# Substitutions in a minibinder against Mesorhizobium LprI

The target is the lysozyme inhibitor LprI N-terminal domain-containing protein from an unclassified Mesorhizobium.

Target sequence: MCSSDLNYTALLKRLDALAGKALRDDQSDFIAYRDQIAGFNESSPKNQQTFDLGEFLRDRATFLSGIRKPPDAGLIGTWSSVRGSVDIKAVGGGKVEISEDVVSNPVSGSGSCEIDGTVEERNTLRLVDRAFDNDNPTGFVFTFRRDGDALVVQQSGAGKDGRSEPLSCGANGHADGTFFLTEKK

Starting binder sequence: MSSATIFAIIRPFLIALLKYALEKLEKTQEKVKKMGNKKLERAVDKMIDNTKEMLELAENSPPKNEIAIQFIKENLEELIHNWEDVKEYV

Structure prediction before any mutation:
Amino acid sequence: MCSSDLNYTALLKRLDALAGKALRDDQSDFIAYRDQIAGFNESSPKNQQTFDLGEFLRDRATFLSGIRKPPDAGLIGTWSSVRGSVDIKAVGGGKVEISEDVVSNPVSGSGSCEIDGTVEERNTLRLVDRAFDNDNPTGFVFTFRRDGDALVVQQSGAGKDGRSEPLSCGANGHADGTFFLTEKK
Amino acid sequence: MSSATIFAIIRPFLIALLKYALEKLEKTQEKVKKMGNKKLERAVDKMIDNTKEMLELAENSPPKNEIAIQFIKENLEELIHNWEDVKEYV
């Protein structure tokens, strides 16, 4: 048992059951990415290694130590996972600005989604995925809501004209995820 | 012919092509910034990031590194996908 396992176990005790399960899934993904880096480095001469495994491990430790128990309600804050983050901030007039930046694989950087918009503050925020001109819906919709101690993002709908991903996403990208309130550094 | 052998053969050409693509994308980025469309800017930024990642992998990985080859394929797929979305606006 390493020290990161002890920090992770303590977090599971503080978070509610849904968020705890989501953090277990996030940890499994992190382990898979760690193993990808290790495998990459084993396949490369030492002077040609591209990925810093130590930095990846330190970044994970920082992420875990930054997770906070959120307020009972509300969506404001920076919500993070192994895949990236969602920032939600008040911008006046009863509105919030949403910014999501995630990838399907943080090691390769592929499968990215970058989503933003300004909407009325509600318990469930809704953004419509639109073409670059902002007039034409693509058929996909993103929702942002609390489920206890976690922020849950759901991508729904079906692409028009055979589109398989939202315009906001690259190939194999998806915006779905469960995110944990983190202290921004 | 194996994937590693094919990659070794095309590697110098791939690097030259990616450097050219990066230069063109950086010019596109400047053009798009003037348009004031944030979503389009982010799509071009991502294409630049994909291109830089592929260059890093191609320049620094041996041809037999199958994980590096897989990562290059993933980044290339995303670059092409984003370009198909962006090209009508630039």

All structures and binding effects here come from computation, not measurement.

## R42->Y

What does R42->Y do in the binder's second helix? It is predicted to destabilize the complex severely. The arginine lies against target E114 and forms a salt bridge with target D116, whereas the tyrosine version cannot be placed reliably. This acidic strand probably needs the positive charge.

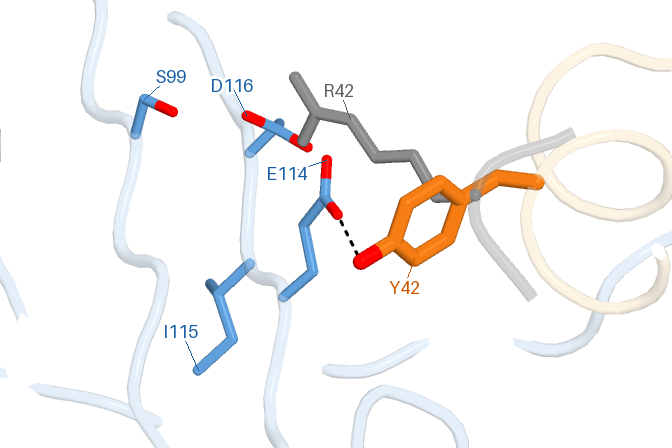
R42->Y near target E114 and D116, with the old side chain gray, the new one orange and target residues blue. These views use one predicted model apiece and draw its polar contacts as dashes; some don't hold up in repeat predictions, and the text doesn't count them.

## N37->G/L57->F/Y89->F

How does N37->G/L57->F/Y89->F fare? A large destabilization is predicted, with no dependable binding geometry. In the incumbent, still the starting design, binder N37 hydrogen-bonds to the backbone of target F132, binder Y89 touches that same residue, and binder L57 meets target F40 and F51. Lost bonding or added bulk could be responsible, but the effects cannot be separated.

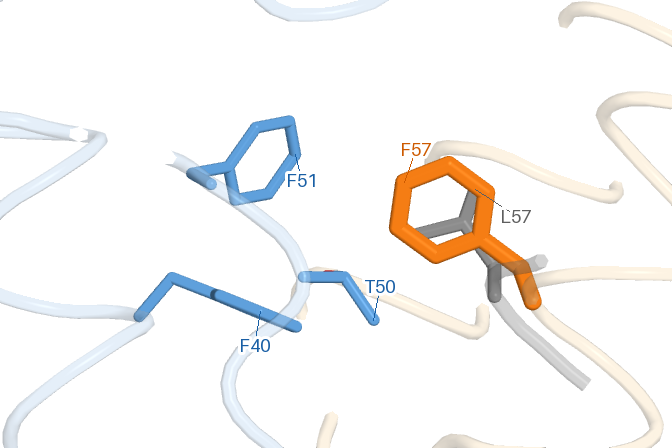
L57->F beside target F40, T50 and F51.

## A68->Y

What follows from A68->Y in the third helix? The substitution is predicted to destabilize the complex. Both side chains touch target F40, but contacts shift elsewhere: binder K46 and E78 lose interactions with target S112, while new ones form with target S43 and E165. The larger ring may nudge the binder out of its fit.

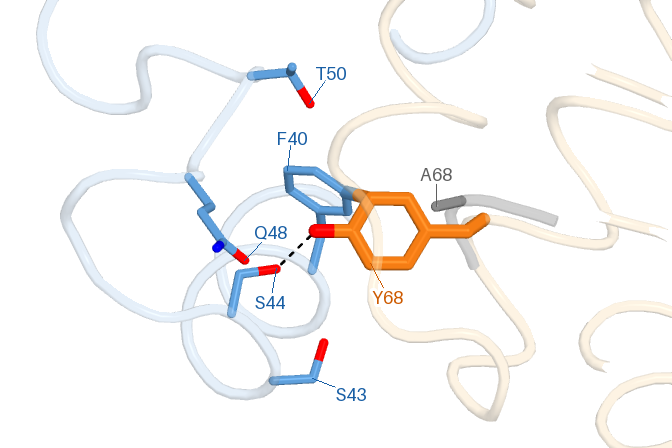
A68->Y near target F40, S43 and S44.

## F71->K

What about F71->K? The candidate is predicted to destabilize the complex, and its placement is uncertain. The binder's phenylalanine nestles among target Q36, F51, V107 and S108. Lysine likely suits this partly hydrophobic patch poorly, bringing a charge in place of a broad, nonpolar ring.

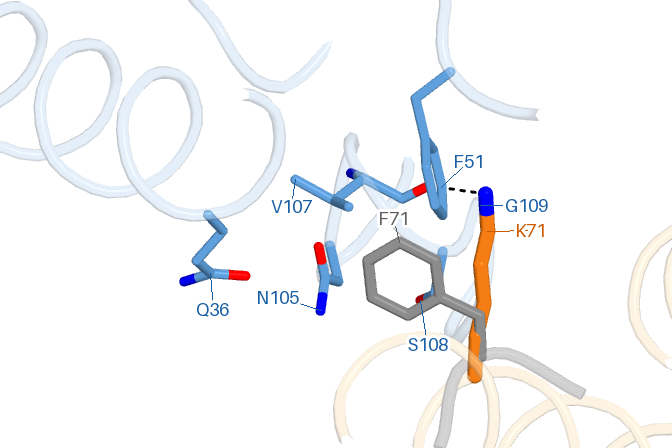
F71->K among target Q36, F51, V107 and S108.

## N65->Q/F71->K/E78->I

How does N65->Q/F71->K/E78->I compare? The complex is predicted to be greatly destabilized, with no trustworthy arrangement. Binder N65 normally hydrogen-bonds to target F40 and S44, and binder E78 to target G111 and S112. Altering these polar contacts seems to compound the loss of the ring at binder position 71, though their separate costs are unknown.

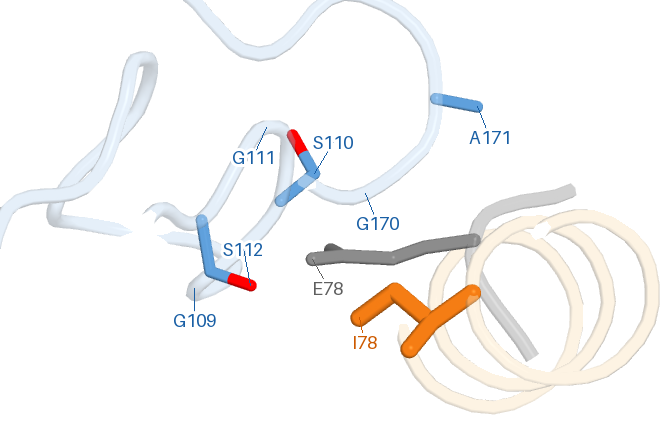
E78->I near target G111, S112 and G170.

## S61->Q

What does S61->Q do in the loop between the second and third helices? It is predicted to stabilize the complex greatly and becomes the incumbent. Serine only grazes target F40 and T50. Glutamine rests against target F40 and hydrogen-bonds to target S44, a bond that binder N65 gives up, while binder F71 also gains contact with target F40. The longer side chain appears to supply both reach and a useful polar tip.

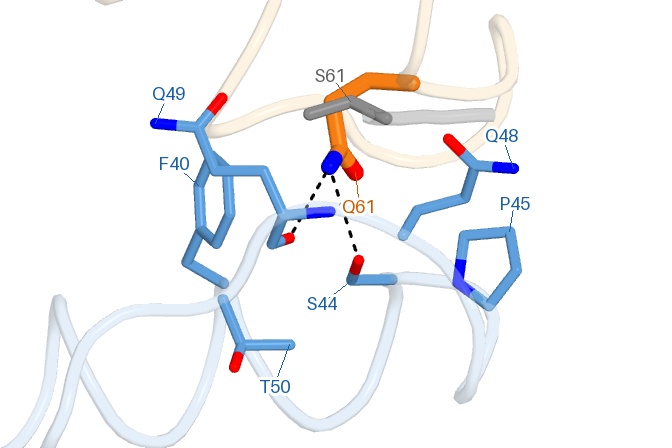
S61->Q near target F40, S44 and T50.

## E78->F

What is the effect of E78->F alone? Strong destabilization is predicted, and the binder finds no reliable position. Its glutamate hydrogen-bonds to the backbone of target G111 and to both the backbone and side chain of target S112. Phenylalanine cannot make these bonds, which probably explains the loss.

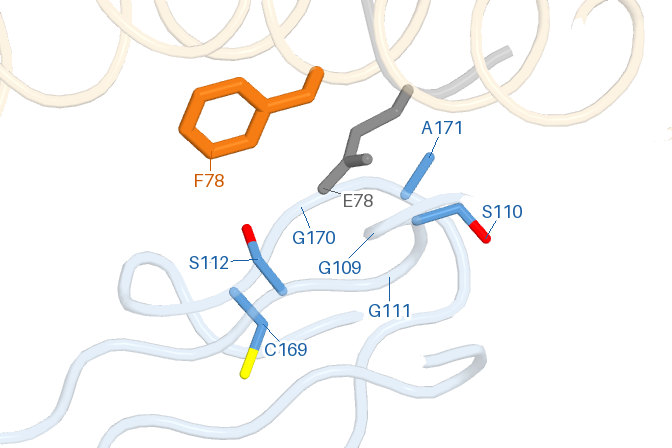
E78->F beside target G111, S112 and G170.

## N37->S/L40->R/R42->E

How does N37->S/L40->R/R42->E turn out? It is predicted to destabilize the complex sharply, leaving the geometry unresolved. Binder N37 and L40 engage target F132, and binder R42 now forms salt bridges with target E114 and D116. Glutamate may be repelled there, and arginine may be a poor partner for target F132 at this spot, but no substitution is isolated.

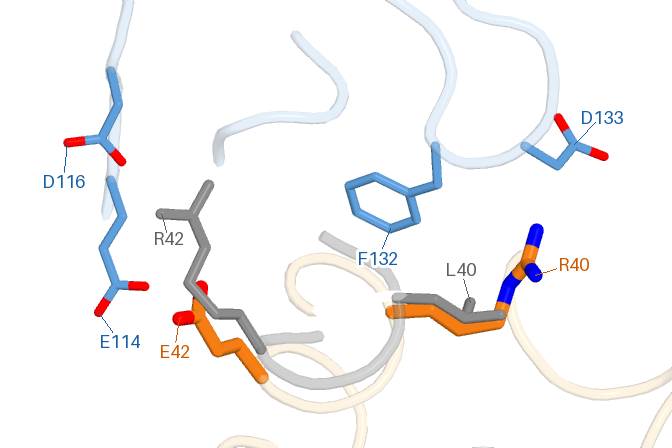
L40->R/R42->E near target E114, D116 and F132.

## N75->H

What comes of N75->H in the third helix? The candidate is predicted to stabilize the complex and is the new incumbent. In the preceding incumbent, asparagine merely brushes target S108. Histidine hydrogen-bonds to that residue's backbone and leans on target S110, so a polar ring seems to suit this loop. Binder E74 gains a bond to target N105, although binder K39 and K46 lose bonds to the target backbone.

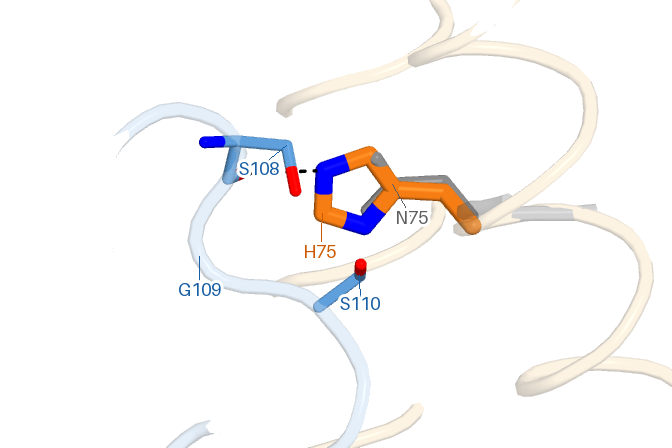
N75->H beside target S108, G109 and S110.

## E56->Q/E78->F/Y89->F

Where does E56->Q/E78->F/Y89->F lead? Destabilization of the complex is predicted. Binder position 56 stays marginal, and binder F89 keeps target F132 while adding target D133. Binder F78 touches target G170 but lacks the glutamate's bonds to target G111 and S112, a plausible source of the cost. The contacts do not explain why the binder keeps a defined position this time.

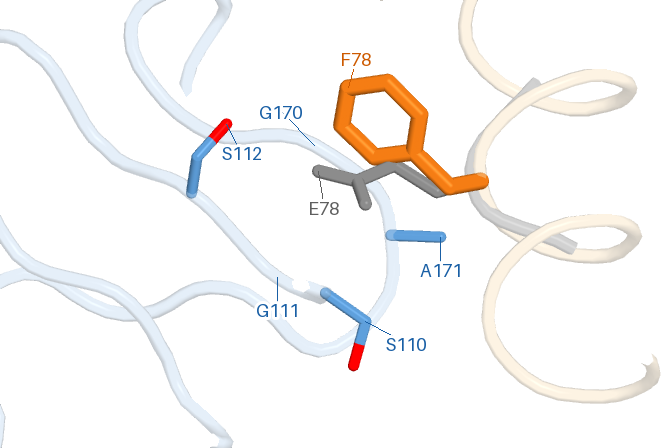
E78->F near target G111, S112 and G170.

## A43->L/N65->S/E77->K

What happens with A43->L/N65->S/E77->K? The complex is predicted to be heavily destabilized, with no clear docking arrangement. In the incumbent, binder A43 sits against target F132, binder N65 bonds to the backbone of target F40, and binder E77 bonds to target N172. Crowding, shorter reach or charge reversal could each contribute.

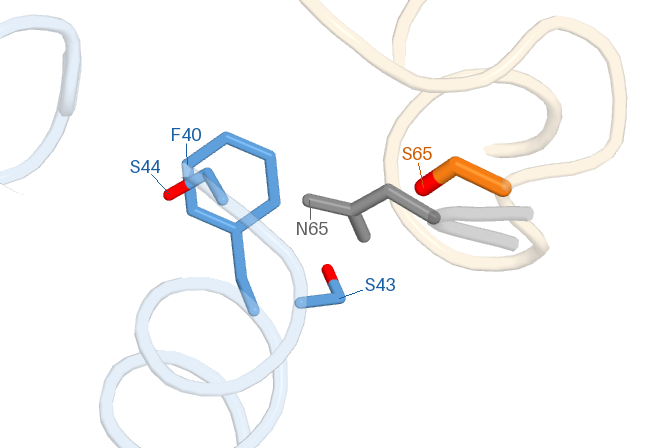
N65->S near target F40, S43 and S44.

## D85->N

What does D85->N change? Predicted stability is about the same, and the incumbent stays. A salt bridge with target R163 becomes a hydrogen bond, and contact with target L167 persists while that with target F132 goes. A neutral polar partner appears sufficient for this arginine.

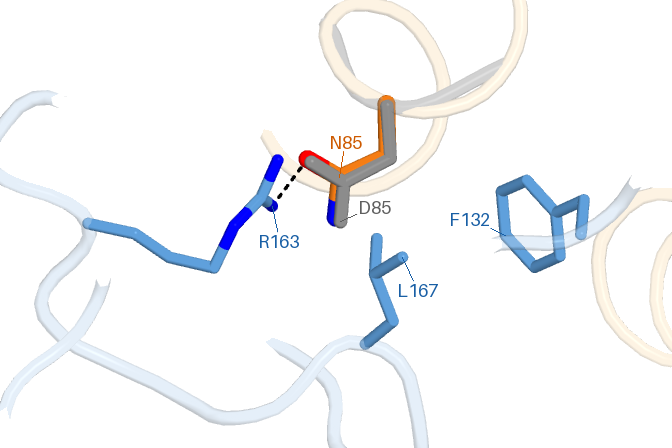
D85->N near target F132, R163 and L167.

## E56->S

How does E56->S fare in the second helix? It is predicted neither to stabilize nor to destabilize the complex appreciably, and is not kept. Glutamate only skims target Q49 and serine makes no lasting contact, so there seems little to lose.

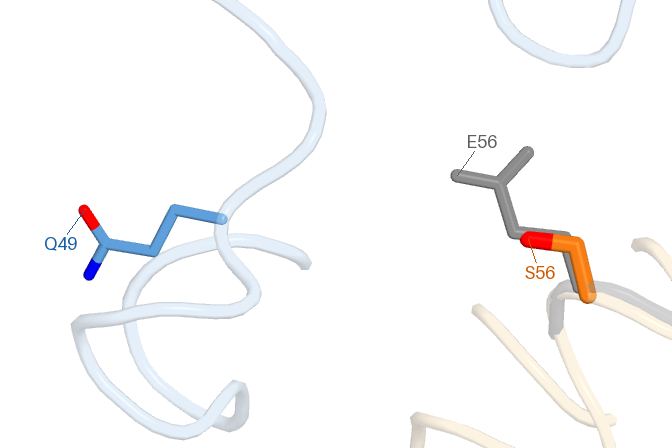
E56->S near target Q49.

## K64->P/E78->F/Y89->I

What results from K64->P/E78->F/Y89->I? This combination is predicted to destabilize the complex greatly, and no placement is convincing. Binder K64 hardly reaches target S43, while binder Y89 rests on target F132. Losing the hydrogen bonds of binder E78 may be enough, although a stiffer loop or the missing aromatic ring could add to the cost.

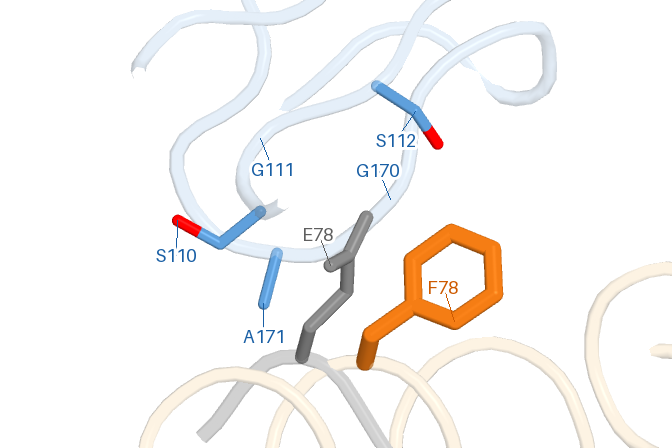
E78->F by target S110, G111 and S112.

## A4->S

What about A4->S in the first helix? Essentially no change in stability is predicted, so the incumbent stands. Neither side chain makes steady contact with the target, which likely explains the indifference.

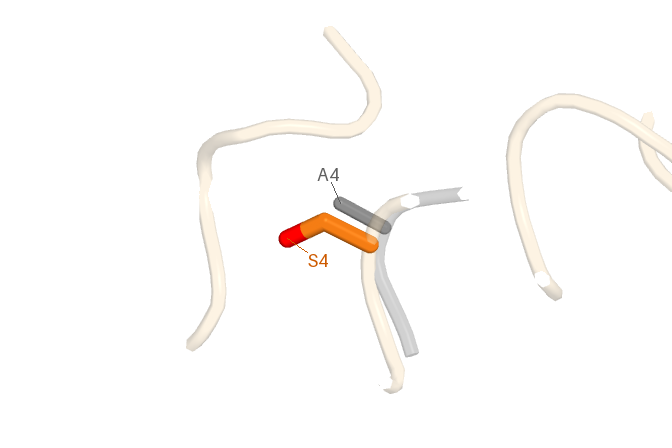
A4->S, with no target residue close enough to draw.

## I67->V

What does I67->V do in the third helix? The predicted stability holds roughly level, and the substitution is not adopted. Valine keeps contact with target G39 and F40 but loses target Q36, while binder K46 regains a backbone bond to target G109. The smaller branched side chain apparently covers enough of the target helix.

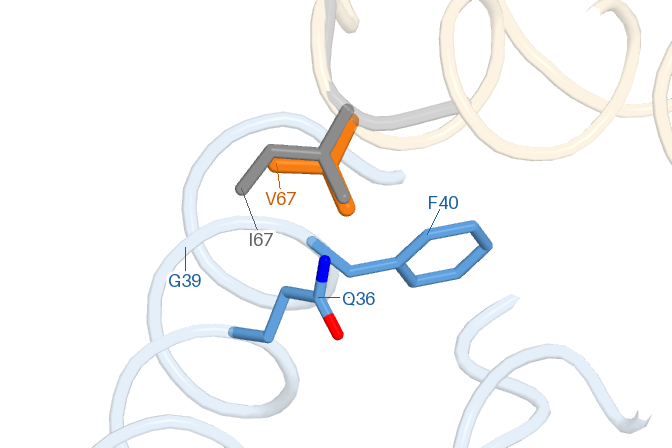
I67->V against target Q36, G39 and F40.

## E53->K/H81->S/N82->Y

How does E53->K/H81->S/N82->Y compare? It is predicted to stabilize the complex and replaces the incumbent. Binder position 82 goes from glancing contact with target G170 to a tyrosine that covers target C169 and G170 and bonds to the latter's backbone. Binder S81 gives up the histidine's contacts with target E165 and G170 but bonds to the backbone of target A171. Binder K53 comes only faintly into contact with target S108 and G109. A closer fit to the target loop around G170 is plausible, but credit belongs to the set.

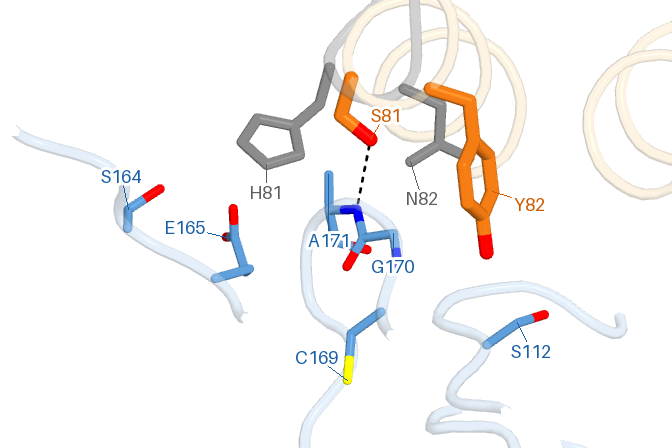
H81->S/N82->Y near target E165, C169, G170 and A171.

## The resulting design

The best design carries E53->K/S61->Q/N75->H/H81->S/N82->Y. It is predicted to form a much more stable complex than the starting binder, with a confidently modelled interface.

Final binder sequence: MSSATIFAIIRPFLIALLKYALEKLEKTQEKVKKMGNKKLERAVDKMIDNTKKMLELAENQPPKNEIAIQFIKEHLEELISYWEDVKEYV

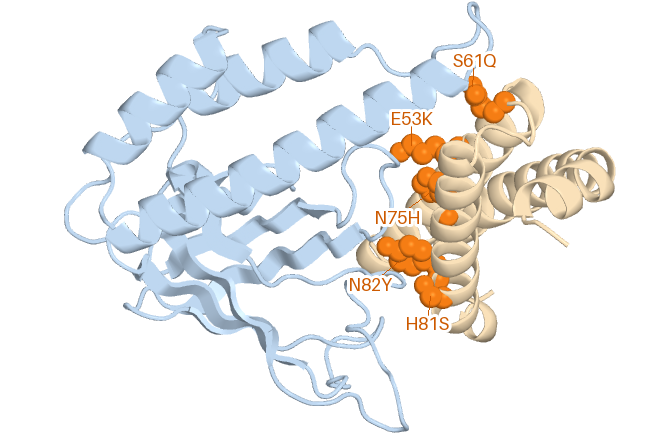
The final complex, with the target pale blue, the binder pale orange and side chains that differ from the start as orange spheres.

## What this target wants from a binder

Around target F40 and F51, the predictions favor nonpolar side chains of fitting size: aromatic F71, small A68, and isoleucine or valine at binder position 67. Binder Q61 adds a long polar side chain that reaches target S44. Target F132 is surrounded by binder N37, K39, L40, A43, V86 and Y89, though none of these is tested alone.

Elsewhere the predictions favor complementary polar groups. Binder R42 supplies positive charge near target E114 and D116, binder E78 bonds to target G111 and S112, and binder H75 offers a polar ring to target S108 and S110. Binder S81 and Y82, favored together with K53, bond to the backbone of target A171 and G170. Binder position 85 accepts aspartate or asparagine, and positions 4 and 56 tolerate serine.

The predictions argue against removing the charge at binder position 42, putting a bulky ring at 68, replacing the ring at 71 with lysine, or placing a hydrophobic side chain at 78.